Q: What stands out on the surface this antibody is meant to grip?

A: An arginine, set in a patch crowded with other positive charges. The target is a ParE-like toxin domain-containing protein from bacteria, and ParE-type proteins are known as the toxin half of toxin-antitoxin pairs. The binder is an antibody Fv, with a heavy-chain and a light-chain variable domain. Nothing here comes from a lab bench: the structures are computed, and each effect is read from how a structure prediction model rates the interface.

Target sequence: MICGQAGVAIYKASHTFWACYRKLPRNIQQLADKKFELLKQNPRHPSLRLKKTGSHWAARINRDYRALAIEDGDMLIWVWIGKHDEYTRRLG

Starting design, heavy-chain then light-chain: VH: EVQLVESGGGLVQPGGSLRLSCAASGFTFDDVEMHWVRQAPGKGLEWVASIDTENGDTSYADSVKGRFTISADTSKNTAYLQMNSLRAEDTAVYYCAREDDDPDSPSVWMAYWGQGTLVTVSS VL: DIQMTQSPSSLSASVGDRVTITCRASQSISSYLAWYQQKPGKAPKLLIYSASTLQSGVPSRFSGSRSGTDFTLTISSLQPEDFATYYCQQINSYLRTFGQGTKVEIK

Computed backbone of the complex, before any changes:
Amino acid sequence: MICGQAGVAIYKASHTFWACYRKLPRNIQQLADKKFELLKQNPRHPSLRLKKTGSHWAARINRDYRALAIEDGDMLIWVWIGKHDEYTRRLG
Amino acid sequence: EVQLVESGGGLVQPGGSLRLSCAASGFTFDDVEMHWVRQAPGKGLEWVASIDTENGDTSYADSVKGRFTISADTSKNTAYLQMNSLRAEDTAVYYCAREDDDPDSPSVWMAYWGQGTLVTVSS
Amino acid sequence: DIQMTQSPSSLSASVGDRVTITCRASQSISSYLAWYQQKPGKAPKLLIYSASTLQSGVPSRFSGSRSGTDFTLTISSLQPEDFATYYCQQINSYLRTFGQGTKVEIK
Repeated sequence: MICGQAGVAIYKASHTFWACYRKLPRNIQQLADKKFELLKQNPRHPSLRLKKTGSHWAARINRDYRALAIEDGDMLIWVWIGKHDEYTRRLG
Repeated sequence: EVQLVESGGGLVQPGGSLRLSCAASGFTFDDVEMHWVRQAPGKGLEWVASIDTENGDTSYADSVKGRFTISADTSKNTAYLQMNSLRAEDTAVYYCAREDDDPDSPSVWMAYWGQGTLVTVSS
Repeated sequence: DIQMTQSPSSLSASVGDRVTITCRASQSISSYLAWYQQKPGKAPKLLIYSASTLQSGVPSRFSGSRSGTDFTLTISSLQPEDFATYYCQQINSYLRTFGQGTKVEIK
């Protein structure tokens, strides 16, 4: 996933991601939309804090929210989005 | 109240080493982006290095890669800049800064700054 | 790498003047630019983020705008406390590049 180019990041979002997404407050949904558009255009943008952590990739939505993806070839499949507390448990 | 206090600056000969510290208070040091930014006398600001204290990722300006190492000790609420192979052009006031992000947009900025610590590399 | 070209490098102005400072990015940085004020012997202070959003507590005489890769900081009526050096910073890449600075001096 480390594009490094001025190119487009390749990603999909799973049905489980959308199920999590639908539970988010509306303002967090809107911010996530902006972050994923930014990911498409500039995956190295500082606000994303995109990093591989164990078997997942993680991105920052804001202080309180995170998203997780898994690799599938050269693509990321986003599988979860939610509160930082649950993110910590999922990685721990 | 958020405070950042740098220390460890001083006079050092070219080729020498120094370790700077940035002690933080007023917030938890567990999921922030911390930076070192330097300013040579009479010159502008230059970003030097960053660390994400949550995941340990680091980034460096080309001018310091291979010579400087940023680190953090979350148990001590302290960031560090290890500076090796120092050169005259590294003479500067070194600031540490905490990056904040906007809860409603992808914007980030350096919200809090320390007062700086002076590093002088005399030839 | 993204270069930030800030101009002018210095200017002289009187209290009450309208002051305009510009930064040009070498490539698109969208709206991911901040403006800082720095007084002698002090750390920088954030004025504006996202090109045009005023930080809390910053007087309304400060404003920022964007046209493509050109960014402008405007002080509508200069006050004595505004004599300082101003820096833009792009935050569209991990390098967080600053402009060279603009010193605003008393005429």

Q: How does the starting design meet that arginine?

A: The arginine is R49, and residues are counted straight along each chain. In the model, heavy-chain D31, E33 and D52 all gather around it. Nearby, E54 pairs with target R66, D57 with K51 and D101 with R60. The third heavy-chain CDR lies along K34, K35, L38 and S47, while the light-chain covers N42, R44, H45 and P46. Each round tests replacements on the working design, which changes only when the prediction improves.

### Round 1: heavy-chain S107D

Q: Heavy-chain S107, in the third CDR, has no steady contact with the target. Does S107D raise predicted binding?

A: It doesn't; the prediction is lower, and the working design stays. D107 only grazes target H45 and S47. Heavy-chain D31 gains salt bridges with R49 and R60, but the backbone hydrogen bond from P103 to N62 disappears and heavy-chain R98 comes near R63, positive against positive. Those last two changes may outweigh the new salt bridges.

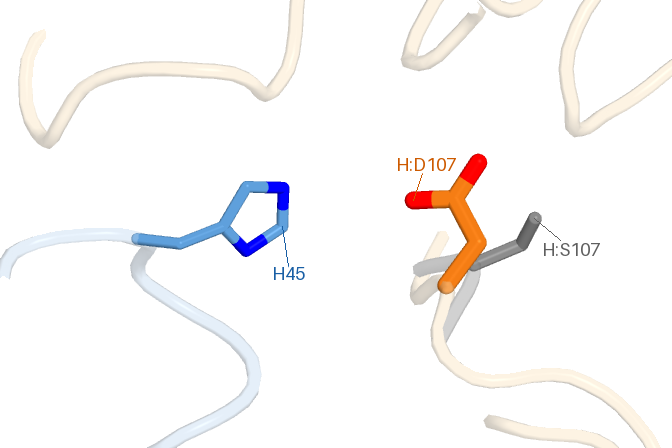
Heavy-chain S107D, with the old side chain in gray, the new one in orange and target H45 in blue. Here and below, any dashes link polar atoms that lie close in one sampled model; the text goes by what most predictions agree on, which may be fewer bonds.

### Round 2: light-chain S93K

Q: Light-chain S93, in the third CDR, makes only slight contact with target P46. I hope you don't mind my asking, but does S93K reduce the predicted hold on the target?

A: Yes, the hold is greatly reduced, and S93 stays. The model no longer settles on a reliable placement for the binder, so there are no new contacts to read. A likely reason is charge: lysine brings another positive group to a surface already rich in arginine.

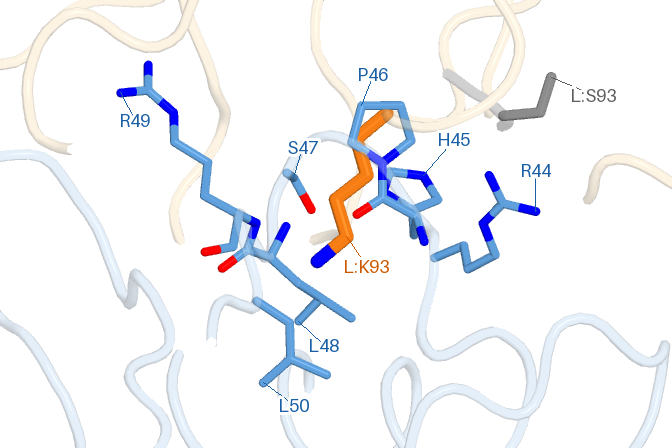
Light-chain S93K laid onto the earlier design's pose, near target residues including R44, H45, P46 and R49.

### Round 3: light-chain Y32K

Q: Light-chain Y32, in the first CDR, lies against target H45. Would ordering Y32K give me a better binder than I have now?

A: No, a much worse binder is predicted, and Y32 stays. Again the model finds no dependable placement. Lysine gives up the aromatic ring that rests on H45 and adds positive charge, which probably suits this spot poorly.

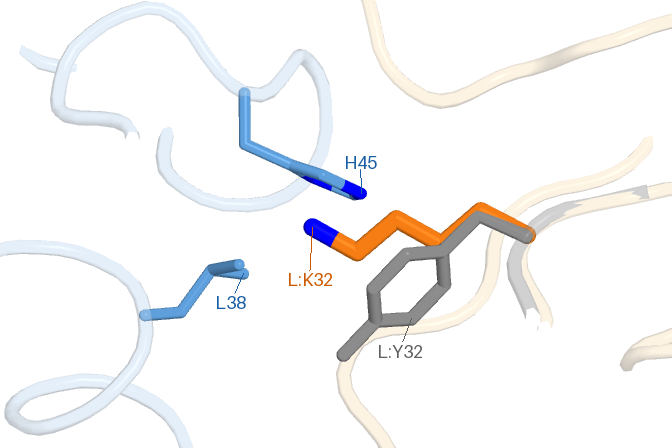
Light-chain Y32K laid onto the earlier design's pose, with target L38 and H45.

### Round 4: heavy-chain D52E/E54R/P103L, light-chain Y32L

Q: Four replacements arrive together. Heavy-chain D52 pairs with target R49, E54 pairs with R66 and hydrogen-bonds to H84, and the backbone of P103 bonds to N62. Light-chain Y32 covers H45. Would you keep this variant or drop it?

A: Drop it; predicted binding suffers badly, and the working design is unchanged. No trustworthy interface remains to describe. E54R puts a positive charge where a negative one faced R66, a plausible source of trouble, but this round cannot divide the blame among the four.

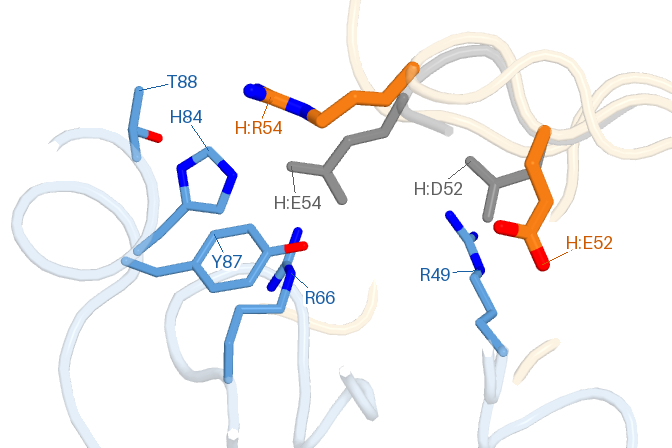
Heavy-chain E54R and D52E laid onto the earlier design's pose, with target R49, R66, H84, Y87 and T88.

### Round 5: heavy-chain P103L

Q: Here P103L stands alone. The proline, in the third heavy-chain CDR, offers its backbone to target N62. Is the variant predicted to bind better or worse than the working design?

A: Worse; predicted binding drops, and P103 stays. L103 makes only glancing contact with L31, N62, R63 and D64. D31 gains a salt bridge with R60, but light-chain I91 loses its backbone bond to H45. Losing the backbone bonds at P103 and I91 probably costs more than leucine's extra bulk returns.

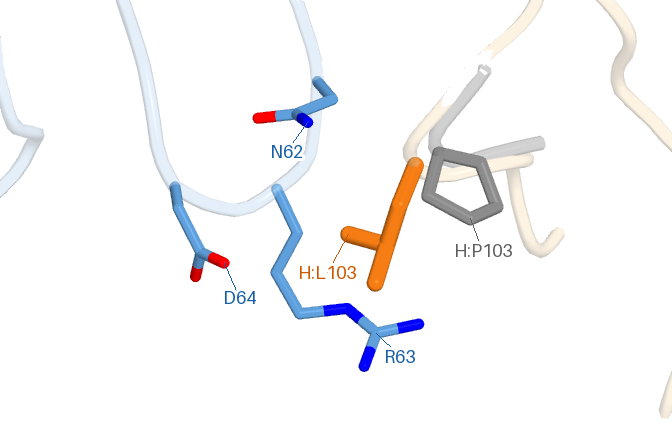
Heavy-chain P103L, with target N62, R63 and D64.

### Round 6: heavy-chain E33D/V108T, light-chain I91S/Y94I

Q: Heavy-chain E33 pairs with target R49 and V108 rests on S47. Light-chain I91 gives a backbone bond to H45, and Y94 lies over R44. Does changing all four raise predicted binding?

A: It doesn't; it lowers it, and none is carried forward. D33 keeps the salt bridge with R49, and I94 moves onto P46. T108 finds no steady partner, and S91 merely brushes H45 and P46. Heavy-chain P106 and light-chain N92 also lose backbone bonds. The smaller nonpolar surface at 108 and 91 may contribute, though the effects cannot be separated.

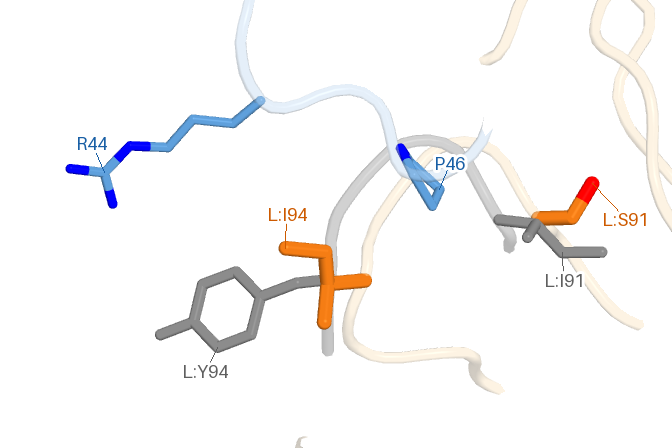
Light-chain I91S and Y94I, with target R44 and P46.

### Round 7: heavy-chain E33Y/D57E/P106S, light-chain S93E

Q: Heavy-chain E33 pairs with target R49, D57 pairs with K51, and P106 covers K34, K35 and L38 while its backbone bonds to S47. Light-chain S93 makes slight contact with P46. Does this set reduce the predicted hold?

A: Yes, the hold is reduced, and the working design stays. Y33 lies against P46 and R49, and E57 still touches K51 but without the salt bridge. S106 reaches only K35, while E93 skims R44 and P46. D31 gains salt bridges with R49 and R60. The shrunken contact at 106 is one likely cost, unproven in a group of four.

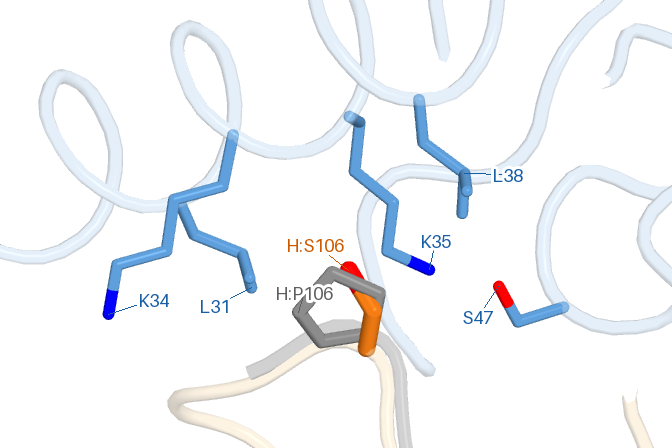
Heavy-chain P106S, with target L31, K34, K35, L38 and S47.

### Round 8: heavy-chain S105D

Q: Heavy-chain S105, in the third CDR, lightly meets target L31. Would ordering S105D give me a better binder?

A: No, an equivalent one is predicted, so S105 stays. D105 forms a salt bridge with K34, as opposite charges can, but neighboring P106 loses its backbone bond to S47. The gain and the loss may roughly cancel.

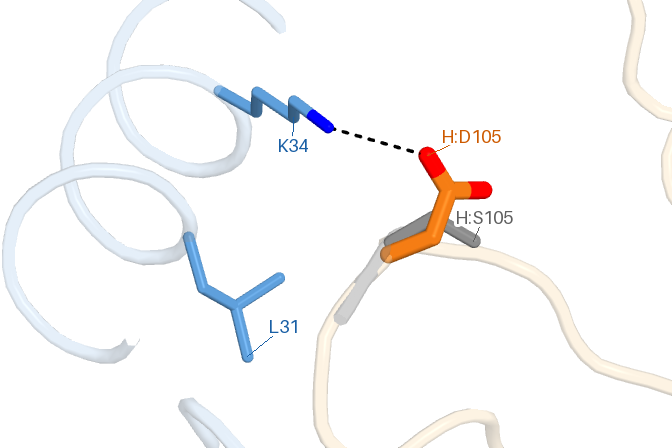
Heavy-chain S105D, with target L31 and K34.

### Round 9: heavy-chain E33S/D52W/D57N, light-chain S93A

Q: Heavy-chain E33 and D52 both pair with target R49, and D57 pairs with K51. Light-chain S93 makes slight contact with P46. Keep this variant or drop it?

A: Either way; predicted binding doesn't shift, and the working design stays. S33 hydrogen-bonds to R49, W52 lies over R49 and R60, N57 still rests on K51, and A93 just meets R44 and P46. D31 gains salt bridges with R49 and R60, which may make up for the acids removed.

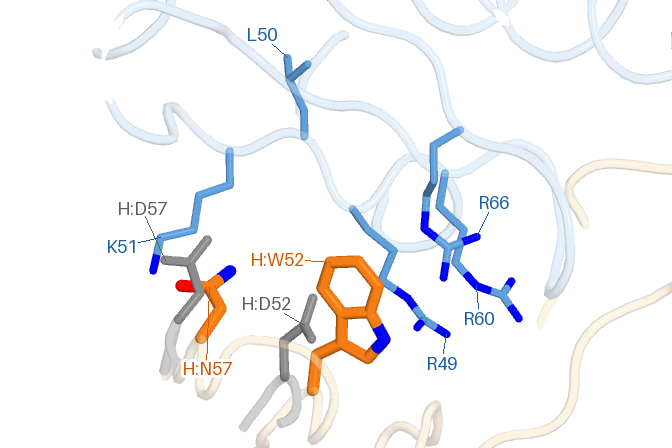
Heavy-chain D52W and D57N, with target R49, L50, K51, R60 and R66.

### Round 10: heavy-chain D31T

Q: Heavy-chain D31, in the first CDR, pairs with target R66 and gives a backbone bond to R49. Is D31T predicted to bind better or worse than the working design?

A: Worse; predicted binding drops sharply, and D31 stays. The model loses any convincing placement. Threonine is polar but uncharged, so it cannot answer the arginines here as aspartate does, which is the likely reason.

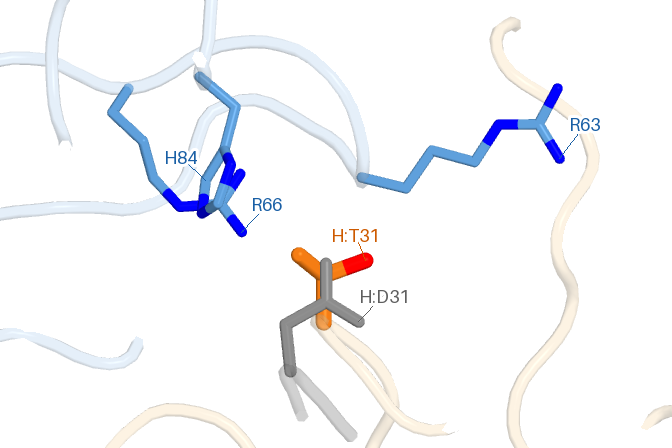
Heavy-chain D31T, with target R63, R66 and H84.

### Round 11: heavy-chain G56D

Q: Heavy-chain G56, in the second CDR, only just meets target K51. Does G56D raise predicted binding?

A: It doesn't; binding is flat, and G56 stays. D56 has no steady contact with the target, although D31 gains a salt bridge with R60. An acid that engages nothing probably has little to add.

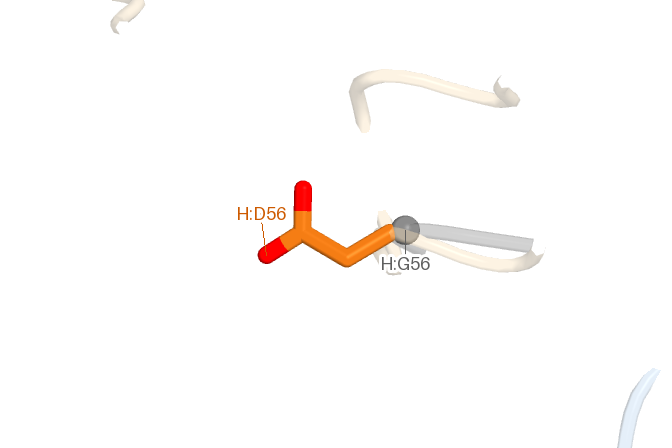
Heavy-chain G56D, with no target residue close enough to be drawn.

### Round 12: heavy-chain N55H

Q: Heavy-chain N55, in the second CDR, rests on target K51 and bonds to it through its backbone. Does N55H reduce the predicted hold?

A: No, the hold is unaffected, and N55 stays. H55 still lies on K51 and adds a hydrogen bond to Y87, while D52 gains a salt bridge with K51. The backbone bond goes, so this looks like an even trade.

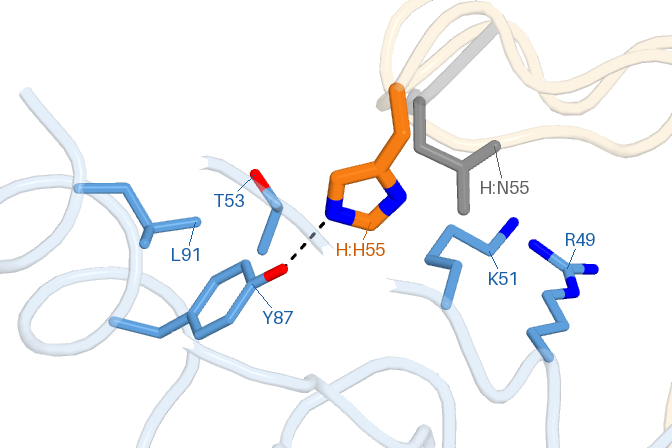
Heavy-chain N55H, with target R49, K51, T53, Y87 and L91.

### Round 13: light-chain Y94R

Q: Light-chain Y94, in the third CDR, lies over target R44. Would ordering Y94R give me a better binder?

A: Yes, a better binder is predicted, and R94 joins the working design. Yet the arginine sits close to R44, like charge beside like charge, which should be unfavorable. The contacts do not explain the gain.

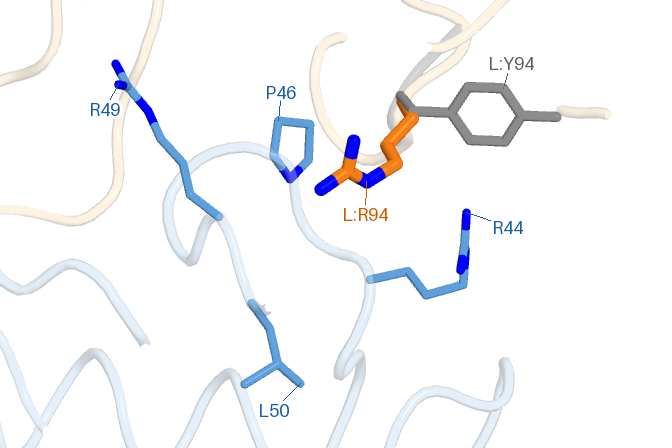
Light-chain Y94R, with target R44, P46, R49 and L50.

### Round 14: heavy-chain E33M

Q: Heavy-chain E33, in the first CDR, pairs with target R49. Would you keep E33M or drop it?

A: Keep it; predicted binding improves, and M33 joins R94 in the working design. Methionine gives up the salt bridge but lies against R49. Other acids remain nearby, so charge at 33 may be dispensable, and a flexible nonpolar side chain may suit the spot.

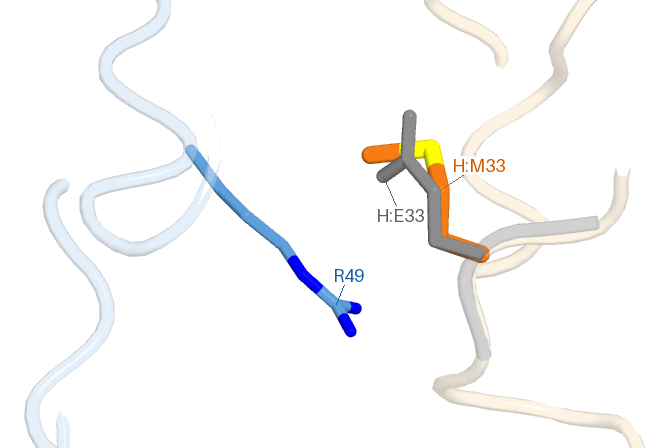
Heavy-chain E33M, with target R49.

### Round 15: heavy-chain E99D/D101N/P106K, light-chain I91E

Q: Heavy-chain E99 has no steady contact, D101 pairs with target R60, and P106 covers K34, K35 and L38 with a backbone bond to S47. Light-chain I91 now only skims H45 and P46. Is this variant predicted to bind better or worse than the working design?

A: Worse; predicted binding falls steeply, and all four are set aside. No reliable interface is left. P106K places a lysine by K34 and K35, and D101N removes the charge facing R60; either could hurt, but the round isolates neither.

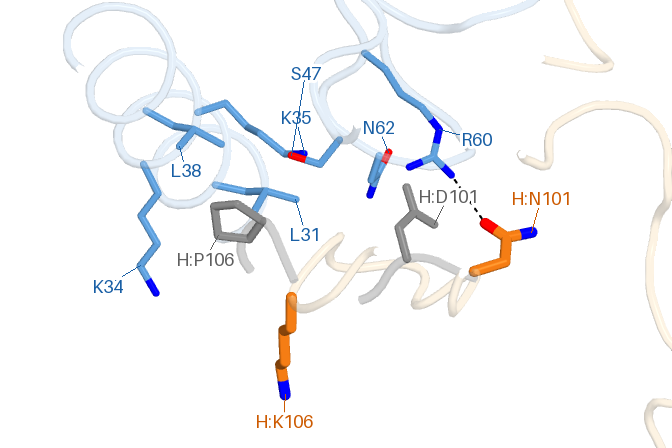
Heavy-chain P106K and D101N, with target L31, K34, K35, L38, S47, R60 and N62.

### Round 16: heavy-chain P106D

Q: Now heavy-chain P106, still covering target K34, K35 and L38 and bonding to S47 through its backbone, changes alone. Does P106D raise predicted binding?

A: It doesn't; it lowers it, and P106 stays. D106 has only light contact with L31, K34, K35 and S47, and forms no salt bridge with either lysine. E99 gains one with R49 and light-chain N92 a hydrogen bond to H45, but D31 and D104 lose backbone bonds. Proline's nonpolar contact probably matters more here than an added negative charge.

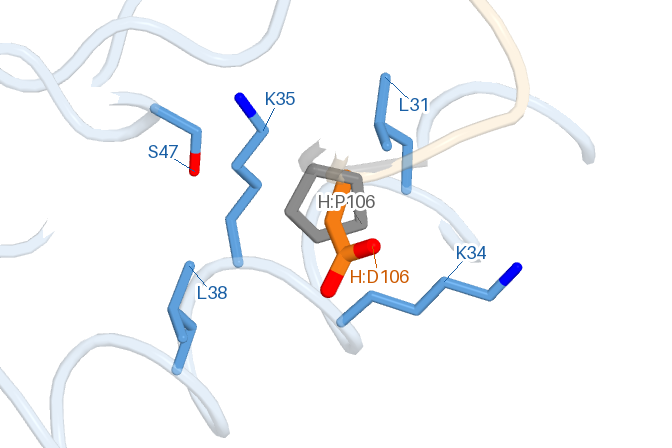
Heavy-chain P106D, with target L31, K34, K35, L38 and S47.

### Round 17: heavy-chain V108F, light-chain S31N/T53S/I91L

Q: Heavy-chain V108 rests on target S47, and light-chain I91 skims H45 and P46. Light-chain S31 and T53 have no steady contact. Does this set reduce the predicted hold?

A: No, the hold becomes firmer, and all four join the working design. F108 spreads over H45, P46 and S47, while L91 touches much what I91 did. N31 and S53 still meet nothing steadily. E99 gains a salt bridge with R49, P103 regains its backbone bond to N62, and D104 bonds to N27 instead of K34. The larger aromatic surface at 108 is a likely contributor, though not isolated.

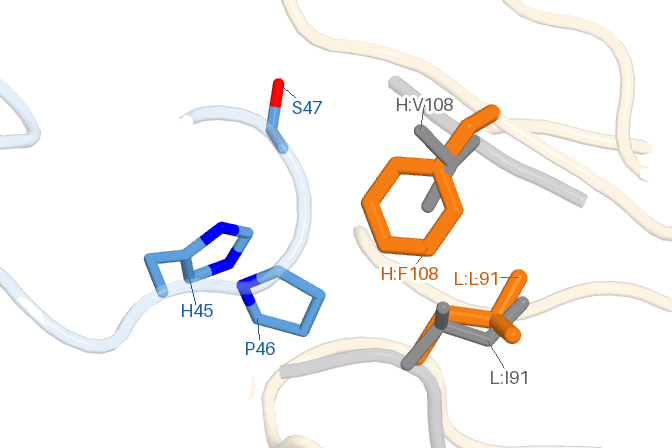
Heavy-chain V108F and light-chain I91L, with target H45, P46 and S47.

Q: Which design finishes best?

A: The one leaving that round, predicted to bind far better than the start. It carries heavy-chain E33M/V108F and light-chain S31N/T53S/I91L/Y94R.

Final design, heavy-chain then light-chain: VH: EVQLVESGGGLVQPGGSLRLSCAASGFTFDDVMMHWVRQAPGKGLEWVASIDTENGDTSYADSVKGRFTISADTSKNTAYLQMNSLRAEDTAVYYCAREDDDPDSPSFWMAYWGQGTLVTVSS VL: DIQMTQSPSSLSASVGDRVTITCRASQSISNYLAWYQQKPGKAPKLLIYSASSLQSGVPSRFSGSRSGTDFTLTISSLQPEDFATYYCQQLNSRLRTFGQGTKVEIK

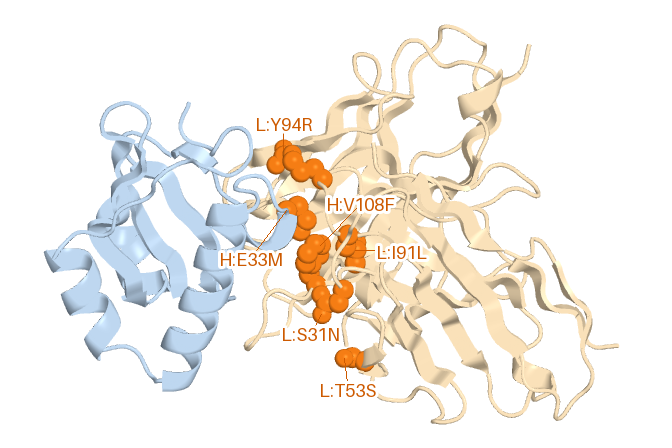
The whole final complex, with the target pale blue, the binder pale orange and the side chains that differ from the start shown as orange spheres.

Q: What does this target want from a binder?

A: The predictions favor acids spread across the basic patch. In the final model, heavy-chain E54 answers R66, D57 answers K51, E99 answers R49 and D101 answers R60. D31 is no longer among the main contacts, yet its lone change to threonine was severe in the earlier design, so it is worth keeping. More acid is not automatically better: S107D and P106D lower the prediction, while S105D and G56D leave it flat. Nor must every residue near R49 be charged, since M33 does better than glutamate.

The predictions also favor nonpolar and aromatic contact around H45, P46 and S47. Light-chain Y32 should stay aromatic, and heavy-chain F108 looks promising, with the doubt that it came in a group. Heavy-chain P103 and P106 are best left as prolines, since each loses ground when replaced alone.

Avoid lysine at light-chain 93 and 32. Positive charge is not barred everywhere, though: R94 helps for reasons the contacts do not show, so each position is best tested on its own.